# Side-chain choices in a minibinder against a Shigella ankyrin repeat protein

The target was the ankyrin repeat protein B domain protein from Shigella flexneri.

Target sequence: MPFAPIHPSAMLLIMATGQTQQLITLFKQLPILPEKEIIEIITAQNSVGTPALFLAMMNGHTDNVKIFMQEIQSLVDNHIIHEDNLVKLLQTKSANETPGLYISMLYGFDEIIDIFLNALTTPIALRAFKQKTGDEYFSHENT

Starting minibinder: MLEERIREILKNSKNKSEAVVELVELLLELREEYGDNSEPQKREFADSFRRAANDDPSFERFR

Folding the sequences together gives this model.
Amino acid sequence: MPFAPIHPSAMLLIMATGQTQQLITLFKQLPILPEKEIIEIITAQNSVGTPALFLAMMNGHTDNVKIFMQEIQSLVDNHIIHEDNLVKLLQTKSANETPGLYISMLYGFDEIIDIFLNALTTPIALRAFKQKTGDEYFSHENT
Amino acid sequence: MLEERIREILKNSKNKSEAVVELVELLLELREEYGDNSEPQKREFADSFRRAANDDPSFERFR
């Protein structure tokens, strides 16, 4: 079998346990996939509905968060995924509606906070983030 | 009074998501004000936030 399907649980495990090299390898495999499959992997959730990105933030896996956000930006810049996906990931939250940024602030993960603040310095991302974190954000509307 | 601003944000926000929006704006303000010398301000923010979050009468909403 020349190519095995990438299961979303791989992203979950990698992000939760801070496996940085495996994250780099996983992202190298994504650009050739259909956008739908990429989205399923980068938005992977555990059995209770908590996303992989949130798990990395909660556990303080700074290098994984940095690489994840850099790679998402690259996928957007290369028009492989829509920019709305970056905005939604910036708003990542646990199954209990706790934002990853909130937990990062609570635990004092300063580098993770900086990664997100840097992403929010773009005008589009900041407007979308302010519009209503925790409320519905419609990816097809430019406000 | 950084801690007082944080406490007001937590008190006036409906949920953690609204609080985060206001906290991000506060952090961006501090970043602009202090620039590259922001490390003590980040630590002060973290300590102030932790104290404010633990003392909030509606603390259960923010867990």

All structures and changes in binding described here came from computation, not from experiment.

## The binder's tail and helical face

The first design, F62K, was predicted to improve binding and became the incumbent. In the binder's C-terminal tail, Phe62 had rested against target Tyr102, whereas lysine found no lasting partner. However, binder Phe59 and Glu60 now engaged that tyrosine, and binder Arg50 hydrogen-bonded to the backbone of target Leu106, so the benefit probably came from rearrangement.

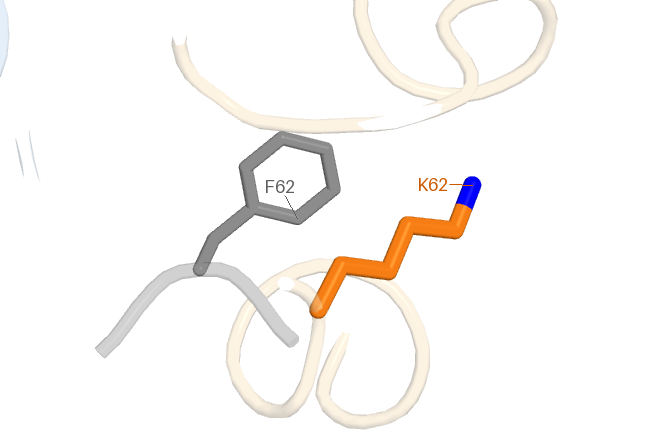
F62K with the old binder overlaid on the new pose, the old side chain gray and the new orange; target residues, blue in other close-ups, are too distant to appear. In every panel, a dashed line is a polar contact in that particular model; the text follows the consensus of the predictions, so the two can differ.

R61P gave a predicted loss. Neither residue held a steady contact at this tail position, but the hydrogen bond from binder Glu60 to target Tyr102 disappeared, as did binder Leu28's contact with target Leu126. Proline's restricted backbone may have shifted its neighbours.

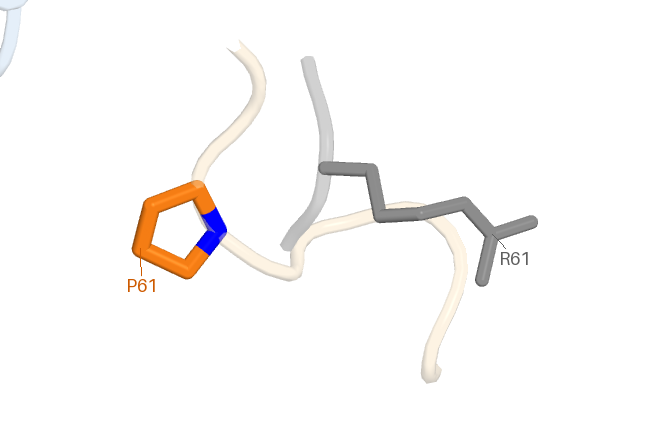
R61P, with no target residue near enough to draw.

With V20E/R43D/E60Y, the modelled interaction got much weaker. On binder helix 2, Glu20 gained hydrogen bonds to the target backbone and a salt bridge to target Lys132, but placed a charge among target Pro99, Leu101, Tyr102 and Phe129. Binder Asp43 approached the like-charged target Asp110, and binder Tyr60 lost the glutamate's hold on target Tyr102. Any of these could have hurt; new polar bonds often fail to repay the cost of stripping water from a carboxylate.

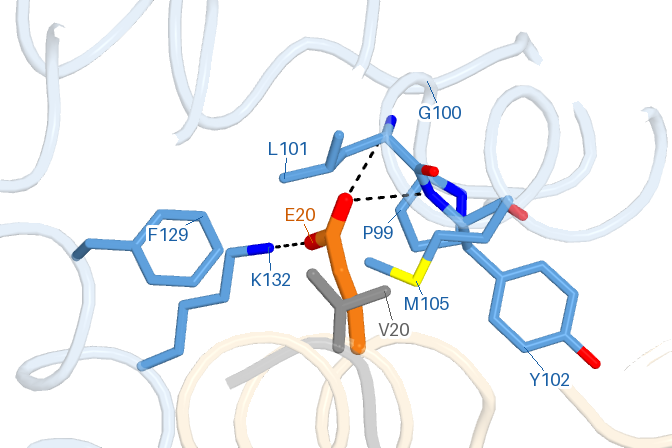
V20E among target Pro99, Leu101, Tyr102, Phe129 and Lys132.

E39R was predicted to be harmless, but brought no gain and was not kept. It removed a negative charge on binder helix 3 near target Asp110 without forming a stable contact, suggesting that the repulsion had cost little.

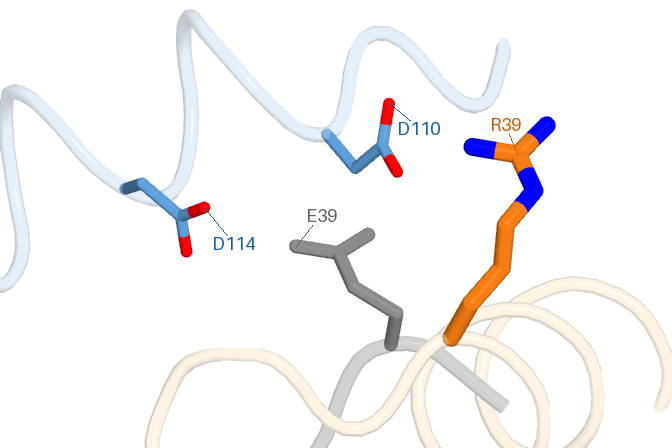
E39R with target Asp110 and Asp114.

A large predicted loss followed V24W. The valine on binder helix 2 had nestled against target Leu120 and Phe129. Tryptophan traded the latter for target Leu117 and Lys130, while binder Val21 and Leu28 each lost a contact, as though the bulky ring propped the helix away.

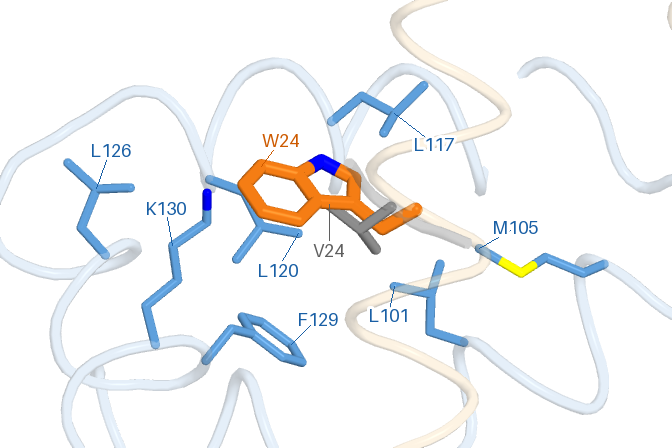
V24W amid target Leu117, Leu120, Leu126, Phe129 and Lys130.

## The tail and the target loop around Asn96

R63I left predicted binding about the same and was set aside. The binder's terminal residue moved from target Glu97 to the hydrophobic Phe54 and Ile103, adding backbone hydrogen bonds to target Ser94 and Asn96. Meanwhile binder Phe59 and Glu60 released target Tyr102, perhaps cancelling the benefit.

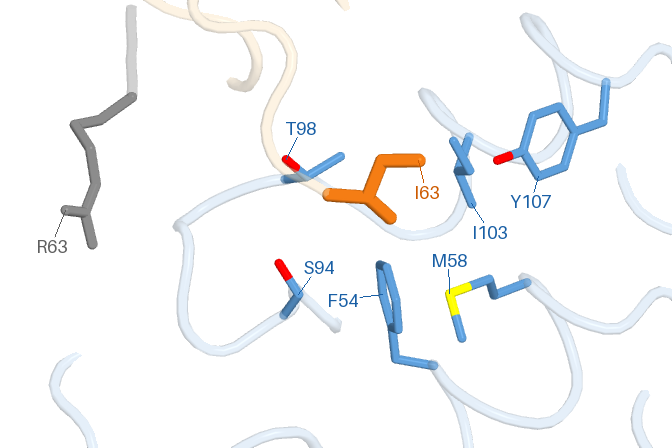
R63I near target Phe54, Met58, Ser94 and Ile103, with the old binder overlaid on the new pose.

K16E/R63K was predicted to impair binding. Glu16, on binder helix 2, stayed against target Pro99 and Tyr102 but no longer reached Thr98, and binder Lys63 gave up the arginine's contact with target Glu97. Either change could have loosened the hold on this loop.

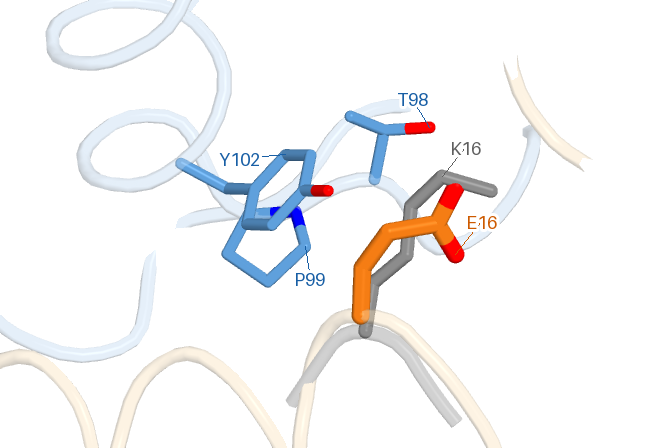
K16E beside target Thr98, Pro99 and Tyr102.

F49L/R61P/R63I produced a predicted gain and became the incumbent. Leu49, on binder helix 3, retained the contacts with target Tyr102, Met105 and Leu106. In the tail, Pro61 now lay against target Ile103 and Leu106, while Ile63 met target Phe54 and Met58. Backbone hydrogen bonds tied the tail to target Ser94, Asn96 and Tyr102. Neither tail substitution had helped alone, so their value apparently depended on context, though F49L's own share was not isolated.

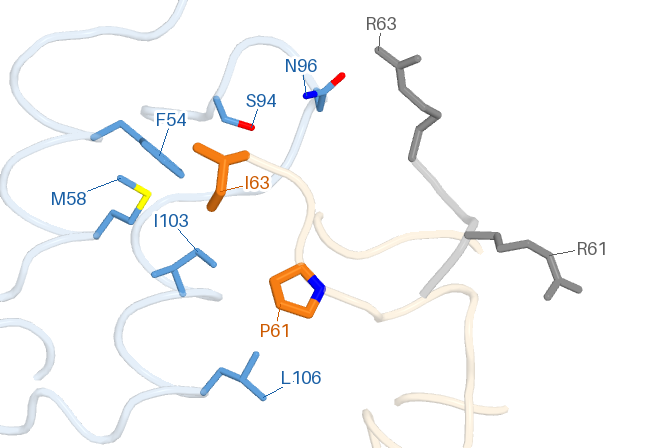
R63I and R61P with target Phe54, Met58, Asn96, Ile103 and Leu106, the old binder overlaid on the new pose.

## The helices around target Tyr102 and Met105

E39D/L49F weakened the modelled interaction. Binder Asp39 made no lasting contact, and the restored Phe49 touched the same target residues as leucine had. Binder Val24, Leu27 and Lys42 each lost a contact, though Leu28 gained one. The larger ring may have reseated the helices, but E39D could also have contributed.

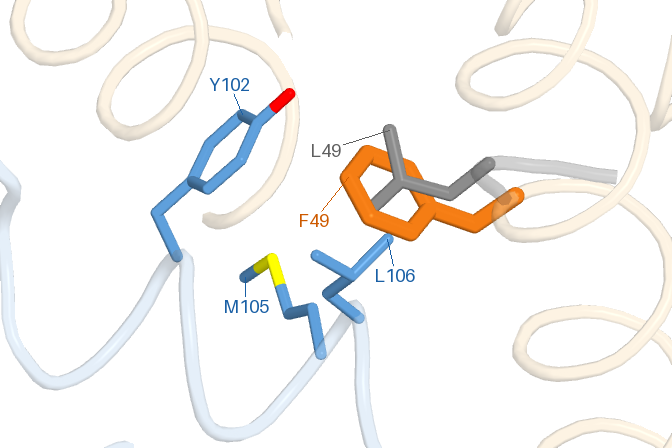
L49F against target Tyr102, Met105 and Leu106.

K16P/A46R was predicted to be helpful, and both substitutions joined the incumbent. Binder Pro16 kept only the contact with target Tyr102, but neighbouring Ser17 gained a hydrogen bond to the backbone of target Glu97, and binder Val20 reached target Met105. On helix 3, binder Arg46 leaned on target Gly108, which alanine had only grazed. Proline often suits the start of a helix and arginine offers reach, so either may have mattered.

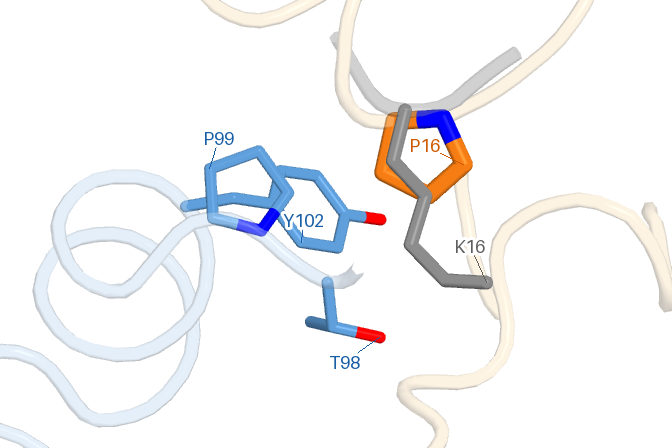
K16P beside target Thr98, Pro99 and Tyr102.

L23D was predicted to be very harmful. Leu23, on binder helix 2, had covered target Tyr102 and Met105, a largely nonpolar surface ill suited to a short, charged side chain. The variant could not be placed reliably on the target, so that explanation rests on the old contacts alone.

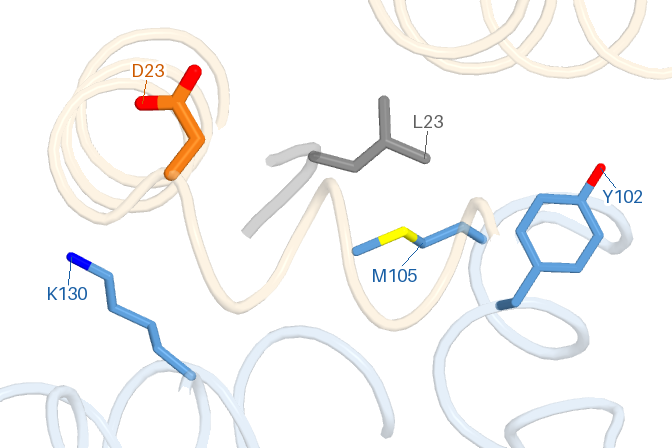
L23D overlaid on the earlier design's pose, with target Tyr102, Met105 and Lys130.

For F45N/K62P/I63L, the result was a predicted loss. On helix 3, binder Asn45 lost the phenylalanine's contact with target Met105. In the tail, Pro62, which has no amide hydrogen, lacked the backbone bond to target Ser94, and Leu63 exchanged target Phe54 for Ile103. The three effects could not be separated.

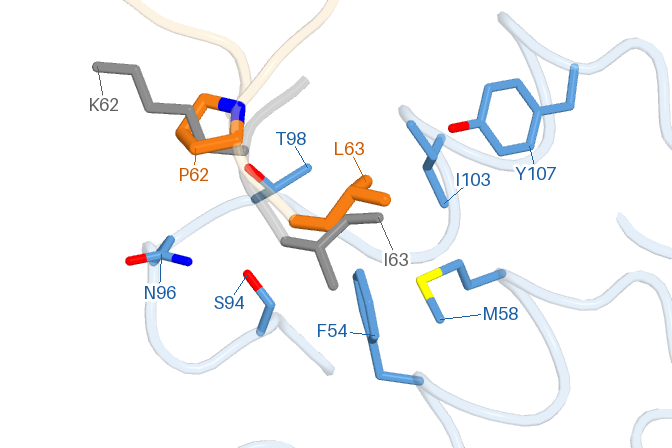
I63L and K62P with target Phe54, Met58, Ser94, Asn96 and Ile103.

The modelled interaction also got weaker with F45S/R50V. Binder Ser45 failed to hold target Met105, and Val50, further along helix 3, could not replace arginine's hydrogen bonds to the backbone of target Leu106 and Tyr107. Both designs lacking binder Phe45 fared worse, which suggests, without proving, that its ring mattered.

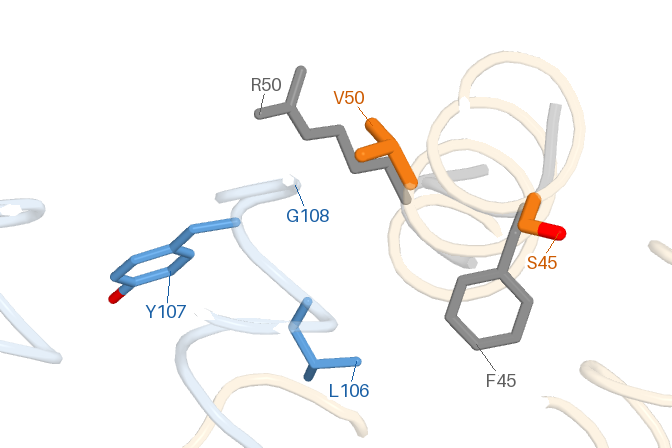
R50V and F45S near target Leu106, Tyr107 and Gly108, with the old binder overlaid on the new pose.

## The hydrophobic patch and its polar rim

R31S was predicted to impair binding. Arg31, on binder helix 2, had formed a salt bridge with target Asp114, lain along Leu117 and hydrogen-bonded to Asn118. Serine kept none of these, presumably because the site called for both arginine's length and its charged tip.

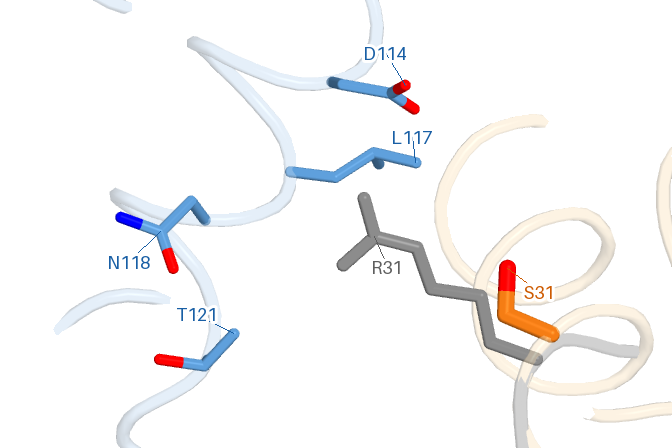
R31S facing target Asp114, Leu117, Asn118 and Thr121.

A53L made the modelled interaction far weaker. The alanine on binder helix 3 had only brushed target Tyr102 and Leu106. Leucine engaged the latter, but binder Arg50 stopped resting against it, binder Leu49 left target Tyr102, and the tail lost its bond to target Ser94. The added bulk seems to have displaced more useful contacts.

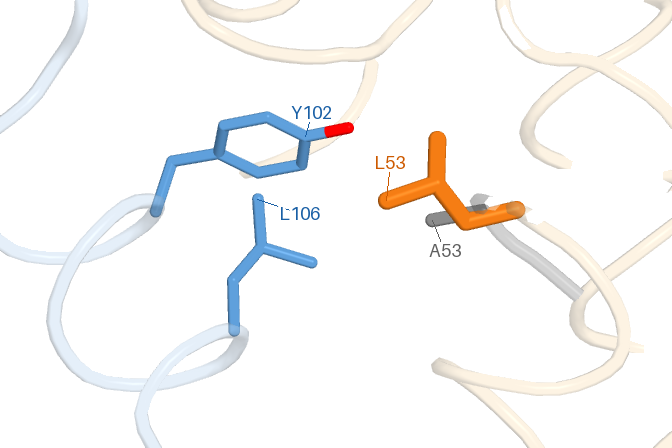
A53L next to target Tyr102 and Leu106.

L23E brought a predicted loss, although binder Glu23 still touched target Tyr102 and Met105. As with aspartate, charge on a nonpolar surface was the likely cost. Glutamate's extra methylene may explain why this loss was milder.

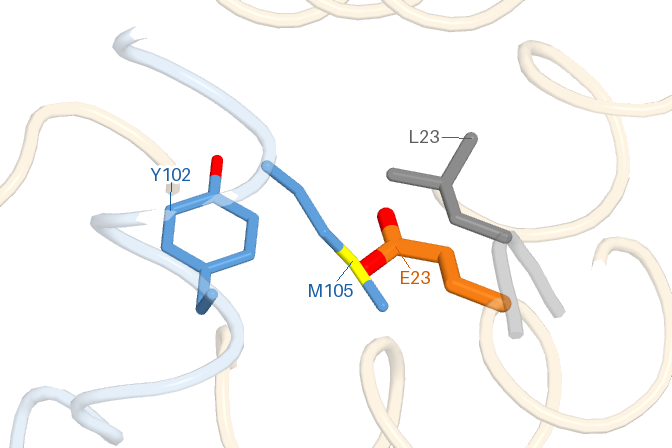
L23E against target Tyr102 and Met105.

E25G/L27V/R46I was predicted to be harmful. Binder Val27 stayed on target Leu117 and binder Ile46 added target Ile113, but Gly25 on helix 2 forfeited the salt bridge to target Lys130. The bridge from binder Arg31 to target Asp114 also vanished. Lost charge pairs, and glycine's tendency to destabilize helices, may have outweighed the new hydrophobic contact.

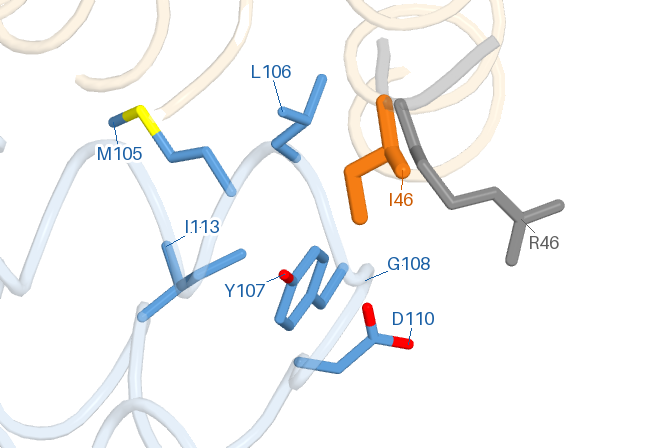
R46I near target Met105, Gly108, Asp110 and Ile113.

With L23M/E25D/R46F came a large predicted loss. Binder Met23 kept leucine's partners, binder Asp25 still paired with target Lys130, and binder Phe46 shifted from target Gly108 to Met105, Asp110 and Ile113. Binder Ser17 and Arg50 each lost a hydrogen bond to the target backbone, but the contacts did not fully explain so steep a drop.

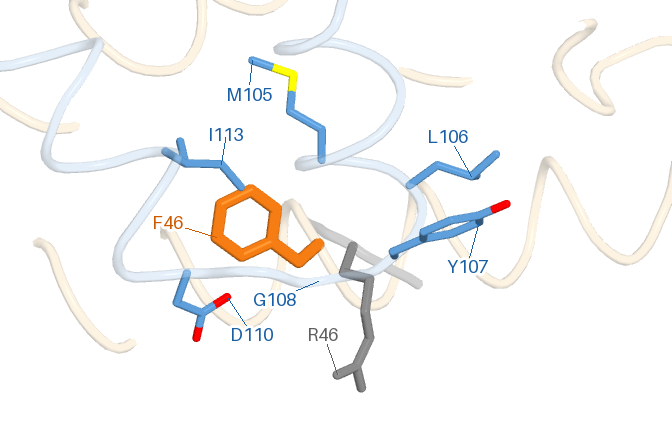
R46F near target Met105, Gly108, Asp110 and Ile113.

## The whole interface

The best design was the incumbent established by K16P/A46R. It carried K16P/A46R/F49L/R61P/F62K/R63I in all and was predicted to bind far better than the starting minibinder.

Its sequence: MLEERIREILKNSKNPSEAVVELVELLLELREEYGDNSEPQKREFRDSLRRAANDDPSFEPKI

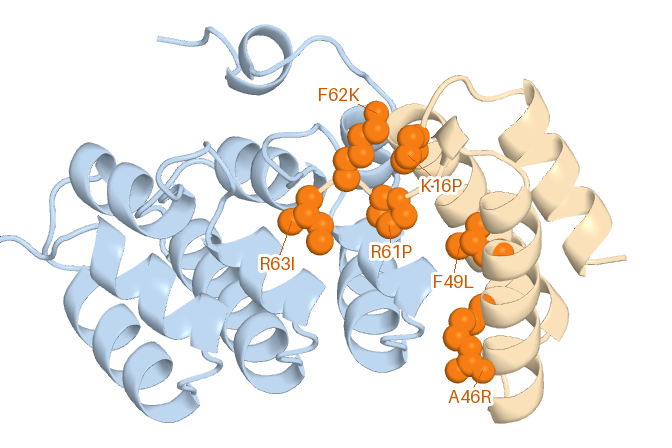
The final complex, with the target pale blue, the binder pale orange and side chains that differ from the start as orange spheres.

The predictions favored a hydrophobic centre: binder Val20, Leu23, Phe45 and Leu49 around target Tyr102 and Met105, and binder Val24, Leu27 and Leu28 along target Leu117. At the rim they favored long, charged side chains, with binder Glu25 facing target Lys130, binder Arg31 and Lys42 facing target Asp114, and binder Arg50 bonding to the target backbone. Several of these roles were inferred from contacts or combined substitutions only.

The preferred tail laid Pro61 against target Ile103 and Leu106 and Ile63 against target Phe54 and Met58, with its backbone bonded to the adjacent target loop. Those residues were favored as a set with binder Leu49, just as binder Pro16 and Arg46 were favored as a pair.

The predictions argued against an acid at binder position 23, added bulk at 24 or 53, and shortening Arg31. Less directly, they also disfavored a charge at binder position 20 and a small polar residue at 45.